Q: A tyrosine on a helix marks this site on the target, a DUF177 domain-containing protein, and the binder is an antibody Fv.

The target sequence is: MLSFNVAQLEKGLIGSTREYQIDDPLTVDGQNINVKGSVKFTRTNRSILVSTDLKTALPLECCRCLNQYECPLEVRFEEEFFPTLDVTSGLPLDVEDAEENFTIDEHHVLDLTEAIRQYVILAQPMKPLCRIDCPGIQTK

The starting design is: VH: QITLKESGPTLVKPTQTLTLTCTVSGFDAALSRINWIRQPPGKALEWLGVIRPLNRKSYNAAFMSRLTITKDNSKNQVVLTMNNMDPVDTATYYCARRGIASFERGFDYWGQGTLVTVSS VL: DIQMTQSPSSLSASVGDRVTITCKASQDIDIRLAWYQQKPGKAPKLLIYDADILQTGVPDRFSGSGYGTDFTFTISSLQPEDIATYFCQQYKSSPYTFGQGTKLEIK

Modelled complex:
């Protein structure tokens, strides 16, 4: 499950936390992968801070031998998610730089899907190699 | 060891474009929040903007029309571009890392700074 | 923009004295305030964040307190190496803004 209702955390004291384990499918660039690990939500004065320690594997093409291989990726990030609706008053909140920020919807649901997808993409090696000493294409 | 270092021209003529490069070591710029901050001689520090992971940016509205911050992750570098320089833009320019964000910290590591003089 | 106003603008004290500097925000910033030390020709050094938390490696003679709009920075026993300009910075909202600084000199 990559979506979480955070209304109770939003009502909590600044510094309150919630921790979850995830083991969920995700689609990245048309590839179906599974993402597993821990997520931690921390209540800040205006947001929920998300801290992750996740593992996945992404099918990539080796840039030396051109064989497809499973590239293991570790995805650790911290991101703020900003509420769009005040949990106490029910009034809309104006999110500064909304196009540049992750948000929590009007139902107080925090959805990690897009953030995890983008960080998986970022975590990919610039030169994918099936192994560090790949000999490349062998012809005999 | 975490370091940041600013490099670029020290003299710029009015109307020209300033380009400064922040080279970081000991941490990954791609996963970091790198800020540009300047200090005019004898005056308070001014925050110019930040580039965050996933190429997400925010700029001080006072500078946003002429300011661009970009990353080159392959070189572990962050680049400041500021158009239409004026003598009032004479300042020491710093790049600084915002601290680990488990509860938002201040700027925990700074470069040494580079003085940019805007003069005819 | 949230304006940060420091008092005093300059201060002269003796080694061993208790030094107090204040910072006032134009709006409520909760605890989102940092204190920096800047020596001439050098980059600022973070001393305190979240109003009262000492940065790693900072001597415990430095301390901070405050909440909302009124904040205090204290050096409990001034040392010769503490000659610097000290300033506060809010990071509650963009643009992040800095106080004008307090120049500290030793008699």
């Amino acid at each position: 499950m990559l979506s979480f209702n955070v209304a109770q955390l939003e009502k909590g004291l600044i510094g309150s936390t919630r921790e979850y384990q995830i083991d969920d499918p995700l689609t990245v660039d048309g590839q179906n992968i599974n993402v597993k690990g821990s997520v931690k939500f921390t209540r800040t004065n205006r947001s929920i801070l998300v801290s992750t320690d996740l593992k996945t594997a992404l099918p990539l093409e080796c840039c030396r031998c051109l064989n497809q291989y499973e590239c293991p990726l570790e995805v650790r990030f911290e991101e703020e998610f900003f509420p769009t609706l005040d949990v106490t008053s029910g009034l809309p909140l104006d999110v500064e730089d909304a196009e540049e920020n992750f948000t929590i919807d009007e139902h107080h649901v925090l959805d990690l899907t897009e953030a995890i997808r983008q960080y998986v993409i970022l975590a990919q090696p610039m030169k994918p190699l099936c192994r560090i000493d790949c000999p490349g294409i062998q012809t005999k | 060891q975490i370091t940041l270092k600013e490099s670029g021209p020290t003299l710029v003529k009015p109307t020209q474009t300033l380009t400064l490069t922040c080279t970081v070591s000991g941490f990954d710029a791609a996963l970091s929040r790198i800020n540009w901050i300047r200090q005019p001689p004898g005056k308070a520090l001014e925050w110019l903007g930040v580039i965050r992971p996933l190429n997400r940016k925010s700029y001080n509205a006072a500078f946003m029309s002429r300011l661009t911050i970009t990353k080159d992750n392959s070189k572990n570098q962050v680049v400041l571009t500021m158009n239409n320089m004026d003598p009032v833009d004479t300042a020491t320019y710093y790049c600084a890392r915002r601290g680990i964000a488990s509860f938002e910290r201040g700027f925990d590591y700074w470069g040494q700074g580079t003085l940019v003089t805007v003069s005819s | 923009d949230i304006q940060m106003t420091q008092s005093p603008s300059s201060l002269s004290a003796s080694v061993g004295d208790r030094v107090t500097i204040t910072c006032k925000a134009s709006q409520d910033i909760d605890i989102r305030l940092a204190w920096y030390q800047q020596k001439p020709g050098k980059a600022p050094k973070l001393l305190i964040y979240d109003a009262d938390i000492l940065q790693t490696g900072v001597p415990d003679r430095f301390s901070g307190s405050g909440y909302g709009t009124d904040f205090t920075f204290t050096i409990s026993s001034l040392q010769p190496e503490d000659i610097a300009t000290y300033f506060c910075q809010q990071y509650k909202s963009s643009p992040y803004t800095f106080g004008q600084g307090t120049k500290l000199e030793i008699k």

With each chain numbered sequentially, not by an antibody scheme, how does the Fv meet that tyrosine?

A: Nothing here is measured in a lab; structures and effects alike are computed predictions. The tyrosine, target Y119, lies against heavy-chain L31, P53 and L54. Nearby, the heavy chain makes polar contacts with target E78, E79, D97 and E100, while the light chain reaches the target loop carrying N45 and R46. This design is the reference until a variant beats it.

Q: Up, down or flat: binding after light-chain S94Y?

A: Sharply down, by prediction. This CDR-L3 serine only grazes target E96, and with tyrosine the complex cannot be placed reliably. A rigid ring may fit poorly beside that acidic loop.

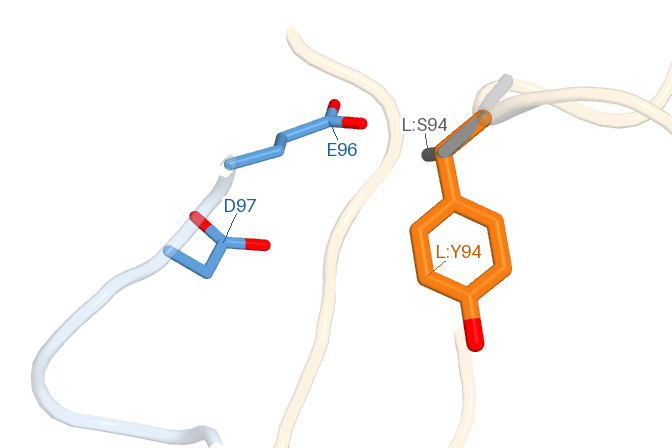
Light-chain S94Y is laid onto the reference pose near target E96 and D97, with the old side chain gray, the new one orange and target residues blue. Only one of the repeated predictions is pictured each time, with dashes for its possible hydrogen bonds; a bond that most other predictions lack is treated as absent in the text.

Q: Does heavy-chain P53Y reduce binding?

A: Yes, predicted binding falls a long way. The CDR-H2 proline rests against target Y119, whereas the variant has no dependable pose. Proline restricts the backbone, so replacing it may cost both loop shape and a close fit.

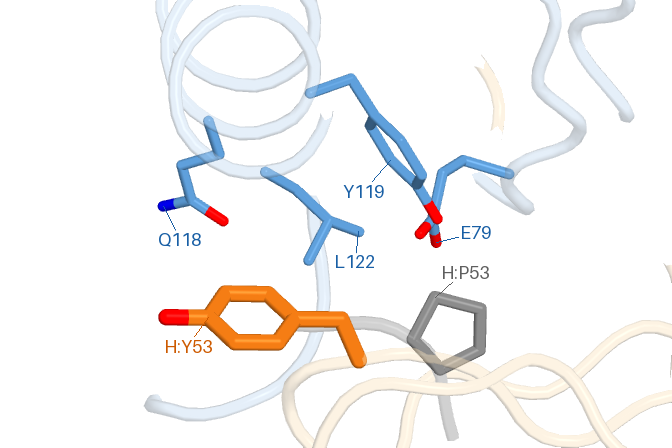
Heavy-chain P53Y is shown with target E79, Q118, Y119 and L122.

Q: Rank heavy-chain R33K against the reference: which binds more strongly?

A: The reference, by a wide predicted margin. This CDR-H1 arginine hydrogen-bonds to the backbone of target E78; the lysine's contacts are too uncertain to read. Since the charge is preserved, arginine's reach and forked hydrogen-bonding tip probably matter.

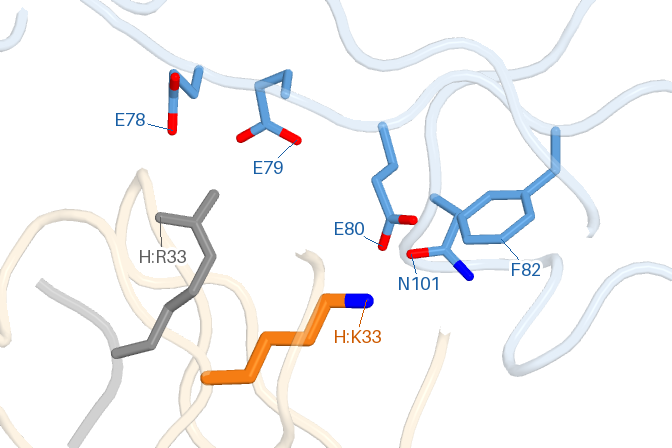
Heavy-chain R33K is shown with target E78, E79 and E80.

Q: Say whether heavy-chain L31R raises binding.

A: It doesn't; it greatly lowers predicted binding. The CDR-H1 leucine lies on target Y119, and arginine leaves no trustworthy arrangement. A charge is probably unwelcome on this largely nonpolar patch.

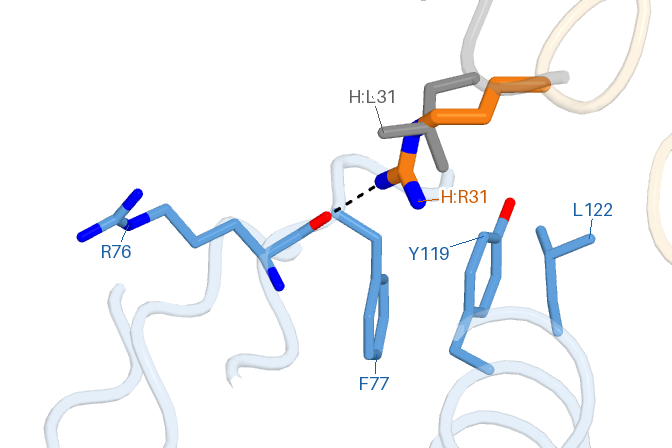
Heavy-chain L31R is shown with target R76, F77, Y119 and L122.

Q: Is binding up, down or flat after heavy-chain A101F?

A: Down, in the prediction. This CDR-H3 alanine hydrogen-bonds to target E78 through its own backbone, and the variant's placement is uncertain. A bulky ring may keep that backbone from approaching the target strand.

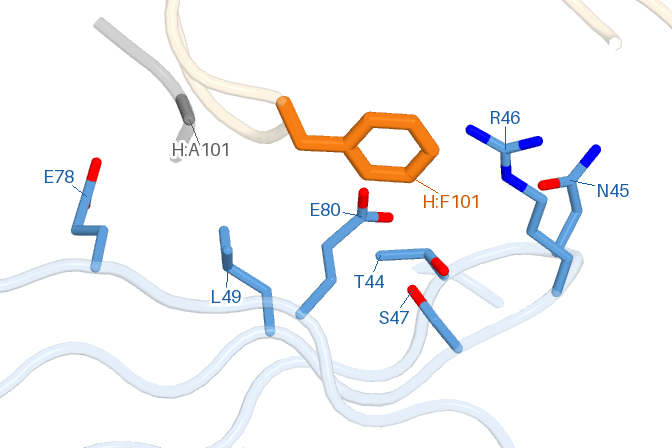
Heavy-chain A101F is shown with target T44, R46, L49, E78 and E80.

Q: Does heavy-chain R56Y reduce binding?

A: Yes, the computed drop is large. In CDR-H2, the arginine forms a salt bridge with target E79, and lies against target E100 while hydrogen-bonding to its backbone. Tyrosine yields no reliable pose, plausibly because a neutral ring cannot replace the charge pairing.

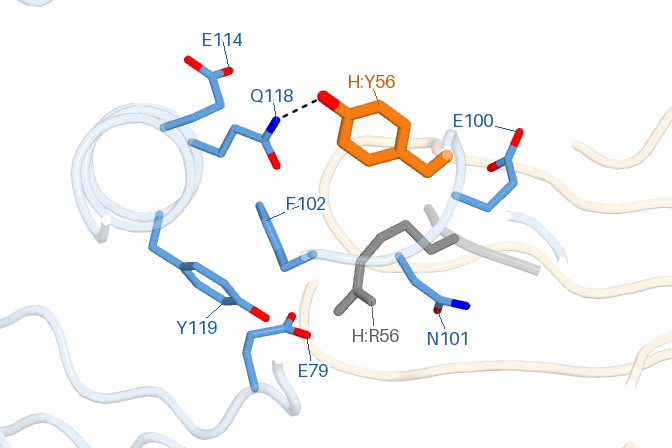
Heavy-chain R56Y is shown with target E79, E100 and F102.

Q: Which binds more strongly, heavy-chain L31F or the reference?

A: Neither; their predicted binding looks equivalent. Phenylalanine keeps leucine's contact with target Y119 and adds target L122, which heavy-chain A30 now also meets. The ring fits, but the extra packing brings no clear benefit, so the reference stands.

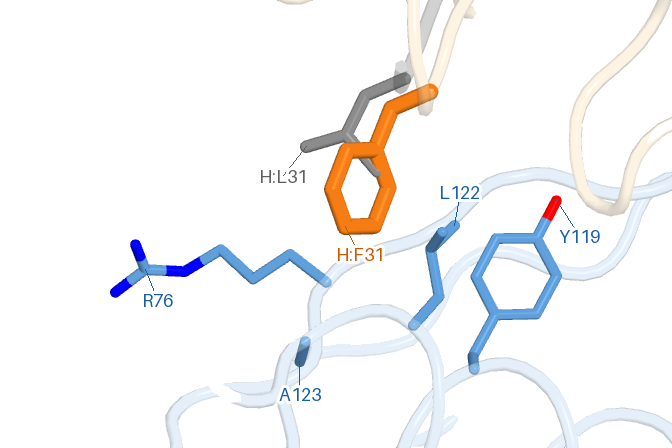
Heavy-chain L31F is shown with target Y119, L122 and A123.

Q: Say whether light-chain S94R raises binding.

A: It doesn't; modelled binding is flat. Where serine brushes target E96, arginine hydrogen-bonds to it through its own backbone and forms a salt bridge with target D97. Heavy-chain A30 also gains contact with target L122. The cost of desolvating and ordering the arginine may cancel these gains, and serine stays.

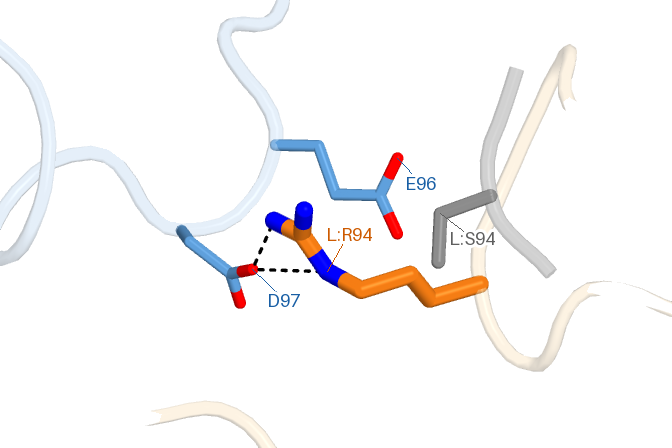
Light-chain S94R is shown with target E96 and D97.

Q: And light-chain S94V: up, down or flat?

A: Predicted binding goes down. Serine's glancing contact with target E96 gives way to an uncertain pose. With arginine tolerated but tyrosine and valine disfavored, this spot seems to suit small or flexible polar side chains.

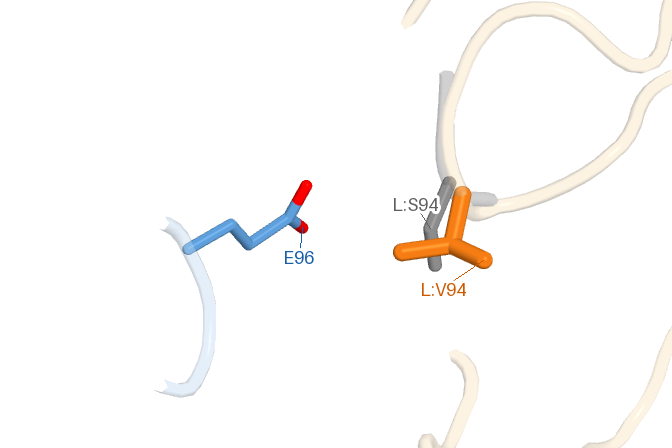
Light-chain S94V is laid onto the reference pose beside target E96.

Q: Does heavy-chain L31Y reduce binding?

A: No, it increases predicted binding, and this variant becomes the reference. Tyrosine covers target L122 as well as Y119. Elsewhere, heavy-chain I100 gains packing against target L49, while light-chain K92 loses its backbone hydrogen bond to target R46. Phenylalanine reaches the same helix residues without a gain, which points to the hydroxyl, though the contacts don't show its role.

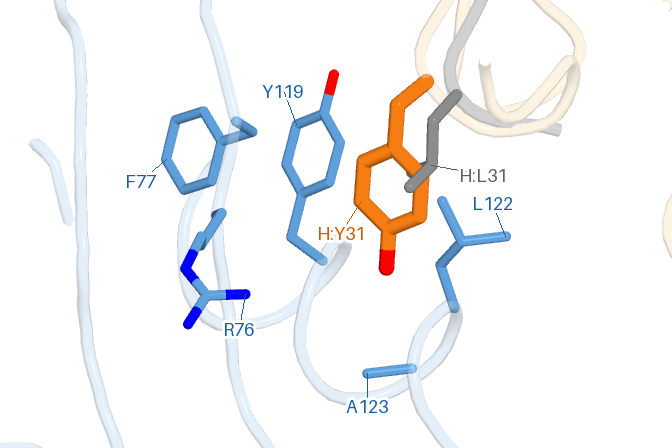
Heavy-chain L31Y is shown with target R76, Y119, L122 and A123.

Q: Rank heavy-chain S102P, added to that reference: which binds more strongly?

A: The variant is predicted to be stronger, and it is carried forward. Serine in CDR-H3 skims target T42, R43, T44 and L49, and proline skims all but R43. Contacts don't explain the gain; proline may hold the loop in a suitable shape.

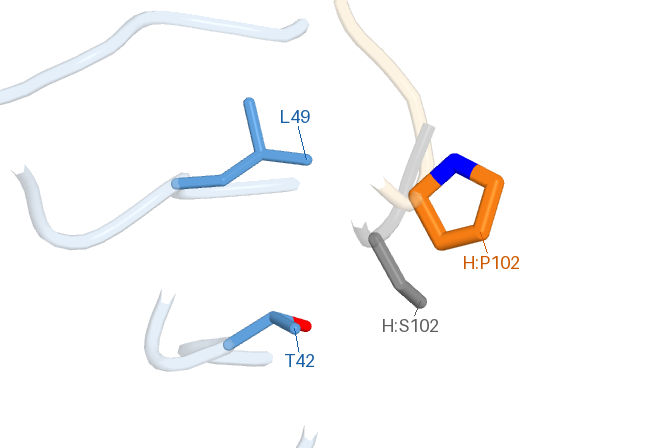
Heavy-chain S102P is shown with target T42 and L49.

Q: Say whether heavy-chain A30V raises binding.

A: It doesn't; expected binding drops steeply. Either residue at this CDR-H1 position touches target L122. With valine, however, heavy-chain Y31 loses target L122 and heavy-chain framework S74 loses target M126, although heavy-chain R52 gains a salt bridge with target D97. The branched side chain may wedge its neighbors away from the target.

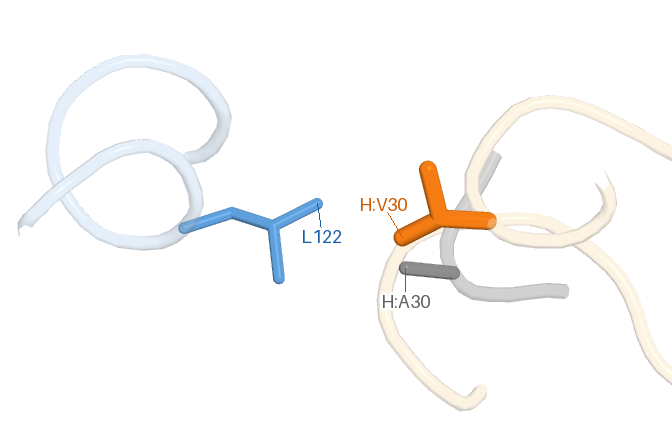
Heavy-chain A30V is shown with target L122.

Q: Up, down or flat after light-chain R32G?

A: Far up, by prediction, making this the new reference. The CDR-L1 arginine lies against target N45 and R46, while glycine hardly reaches N45. New contacts appear elsewhere: heavy-chain R98 forms a salt bridge with target E80, heavy-chain A101 settles against target E78, and light-chain I31 meets target I14. Removing bulk and positive charge beside target R46 may let both chains seat better.

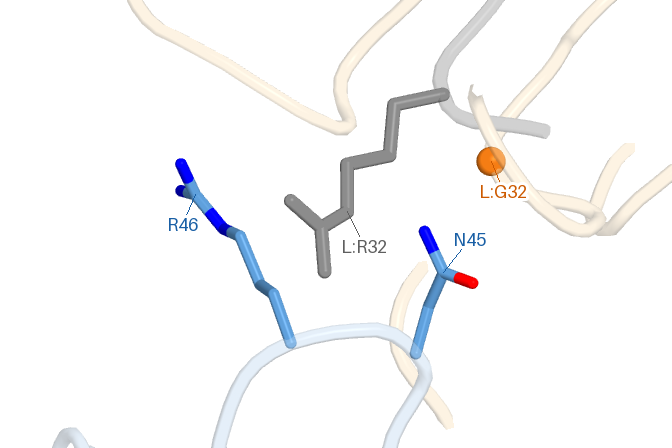
Light-chain R32G is shown with target N45 and R46.

Q: Does heavy-chain R56N reduce binding?

A: Yes, the predicted loss is severe, so arginine stays. Asparagine keeps the packing and hydrogen bond at target E100 but loses the salt bridge to E79 and the contact with F102. Heavy-chain S74 and A101 also lose their packing on target M126 and E78, respectively, and heavy-chain E104 loses its salt bridge with target R46. Together with the tyrosine variant, this suggests a need for both length and positive charge.

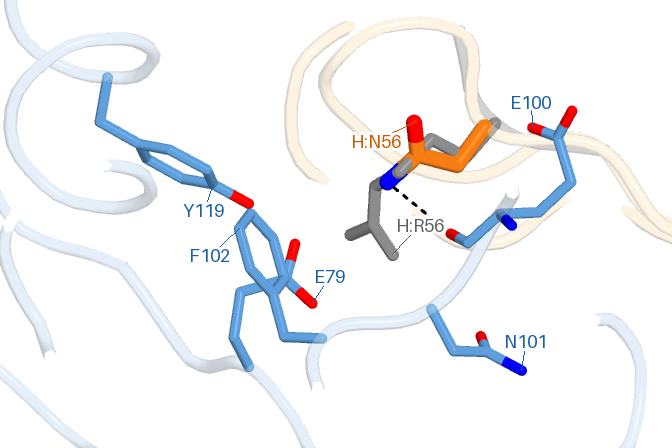
Heavy-chain R56N is shown with target E79, E100 and F102.

Q: Which design ranks best overall?

A: The one with heavy-chain L31Y+S102P and light-chain R32G, which is predicted to bind far better than the start.

Its sequence is: VH: QITLKESGPTLVKPTQTLTLTCTVSGFDAAYSRINWIRQPPGKALEWLGVIRPLNRKSYNAAFMSRLTITKDNSKNQVVLTMNNMDPVDTATYYCARRGIAPFERGFDYWGQGTLVTVSS VL: DIQMTQSPSSLSASVGDRVTITCKASQDIDIGLAWYQQKPGKAPKLLIYDADILQTGVPDRFSGSGYGTDFTFTISSLQPEDIATYFCQQYKSSPYTFGQGTKLEIK

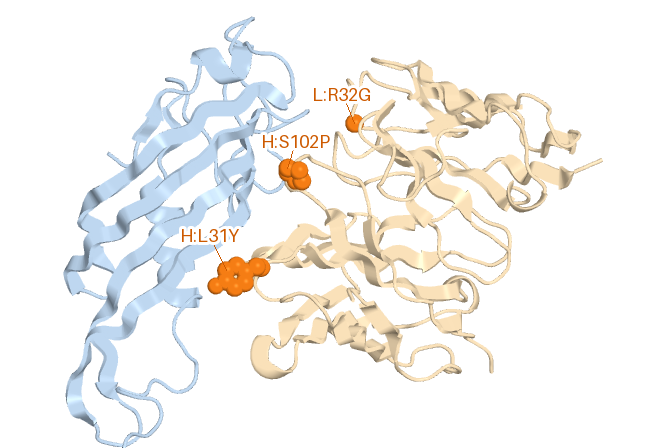
The whole final complex shows the target in pale blue, the binder in pale orange and side chains differing from the start as orange spheres.

Q: What does this target want from a binder?

A: The predictions favor uncharged packing on the helix bearing target Y119 and L122, supplied by heavy-chain Y31, P53 and L54, with a small alanine at heavy-chain 30. At the acidic surface they favor arginine: heavy-chain R33 and R56 pair with target E79, and heavy-chain R98 with target E80, though no variant tests that last position. In CDR-H3, they favor a compact heavy-chain A101 followed by proline. Glycine at light-chain 32 appears to leave room for target N45 and R46, which light-chain I31, K92 and Y96 help hold.

They disfavor arginine at heavy-chain 31 or light-chain 32, added bulk at heavy-chain 30, 53 or 101, and tyrosine or valine at light-chain 94. They also argue against giving up heavy-chain R56 or R33, the latter even for lysine.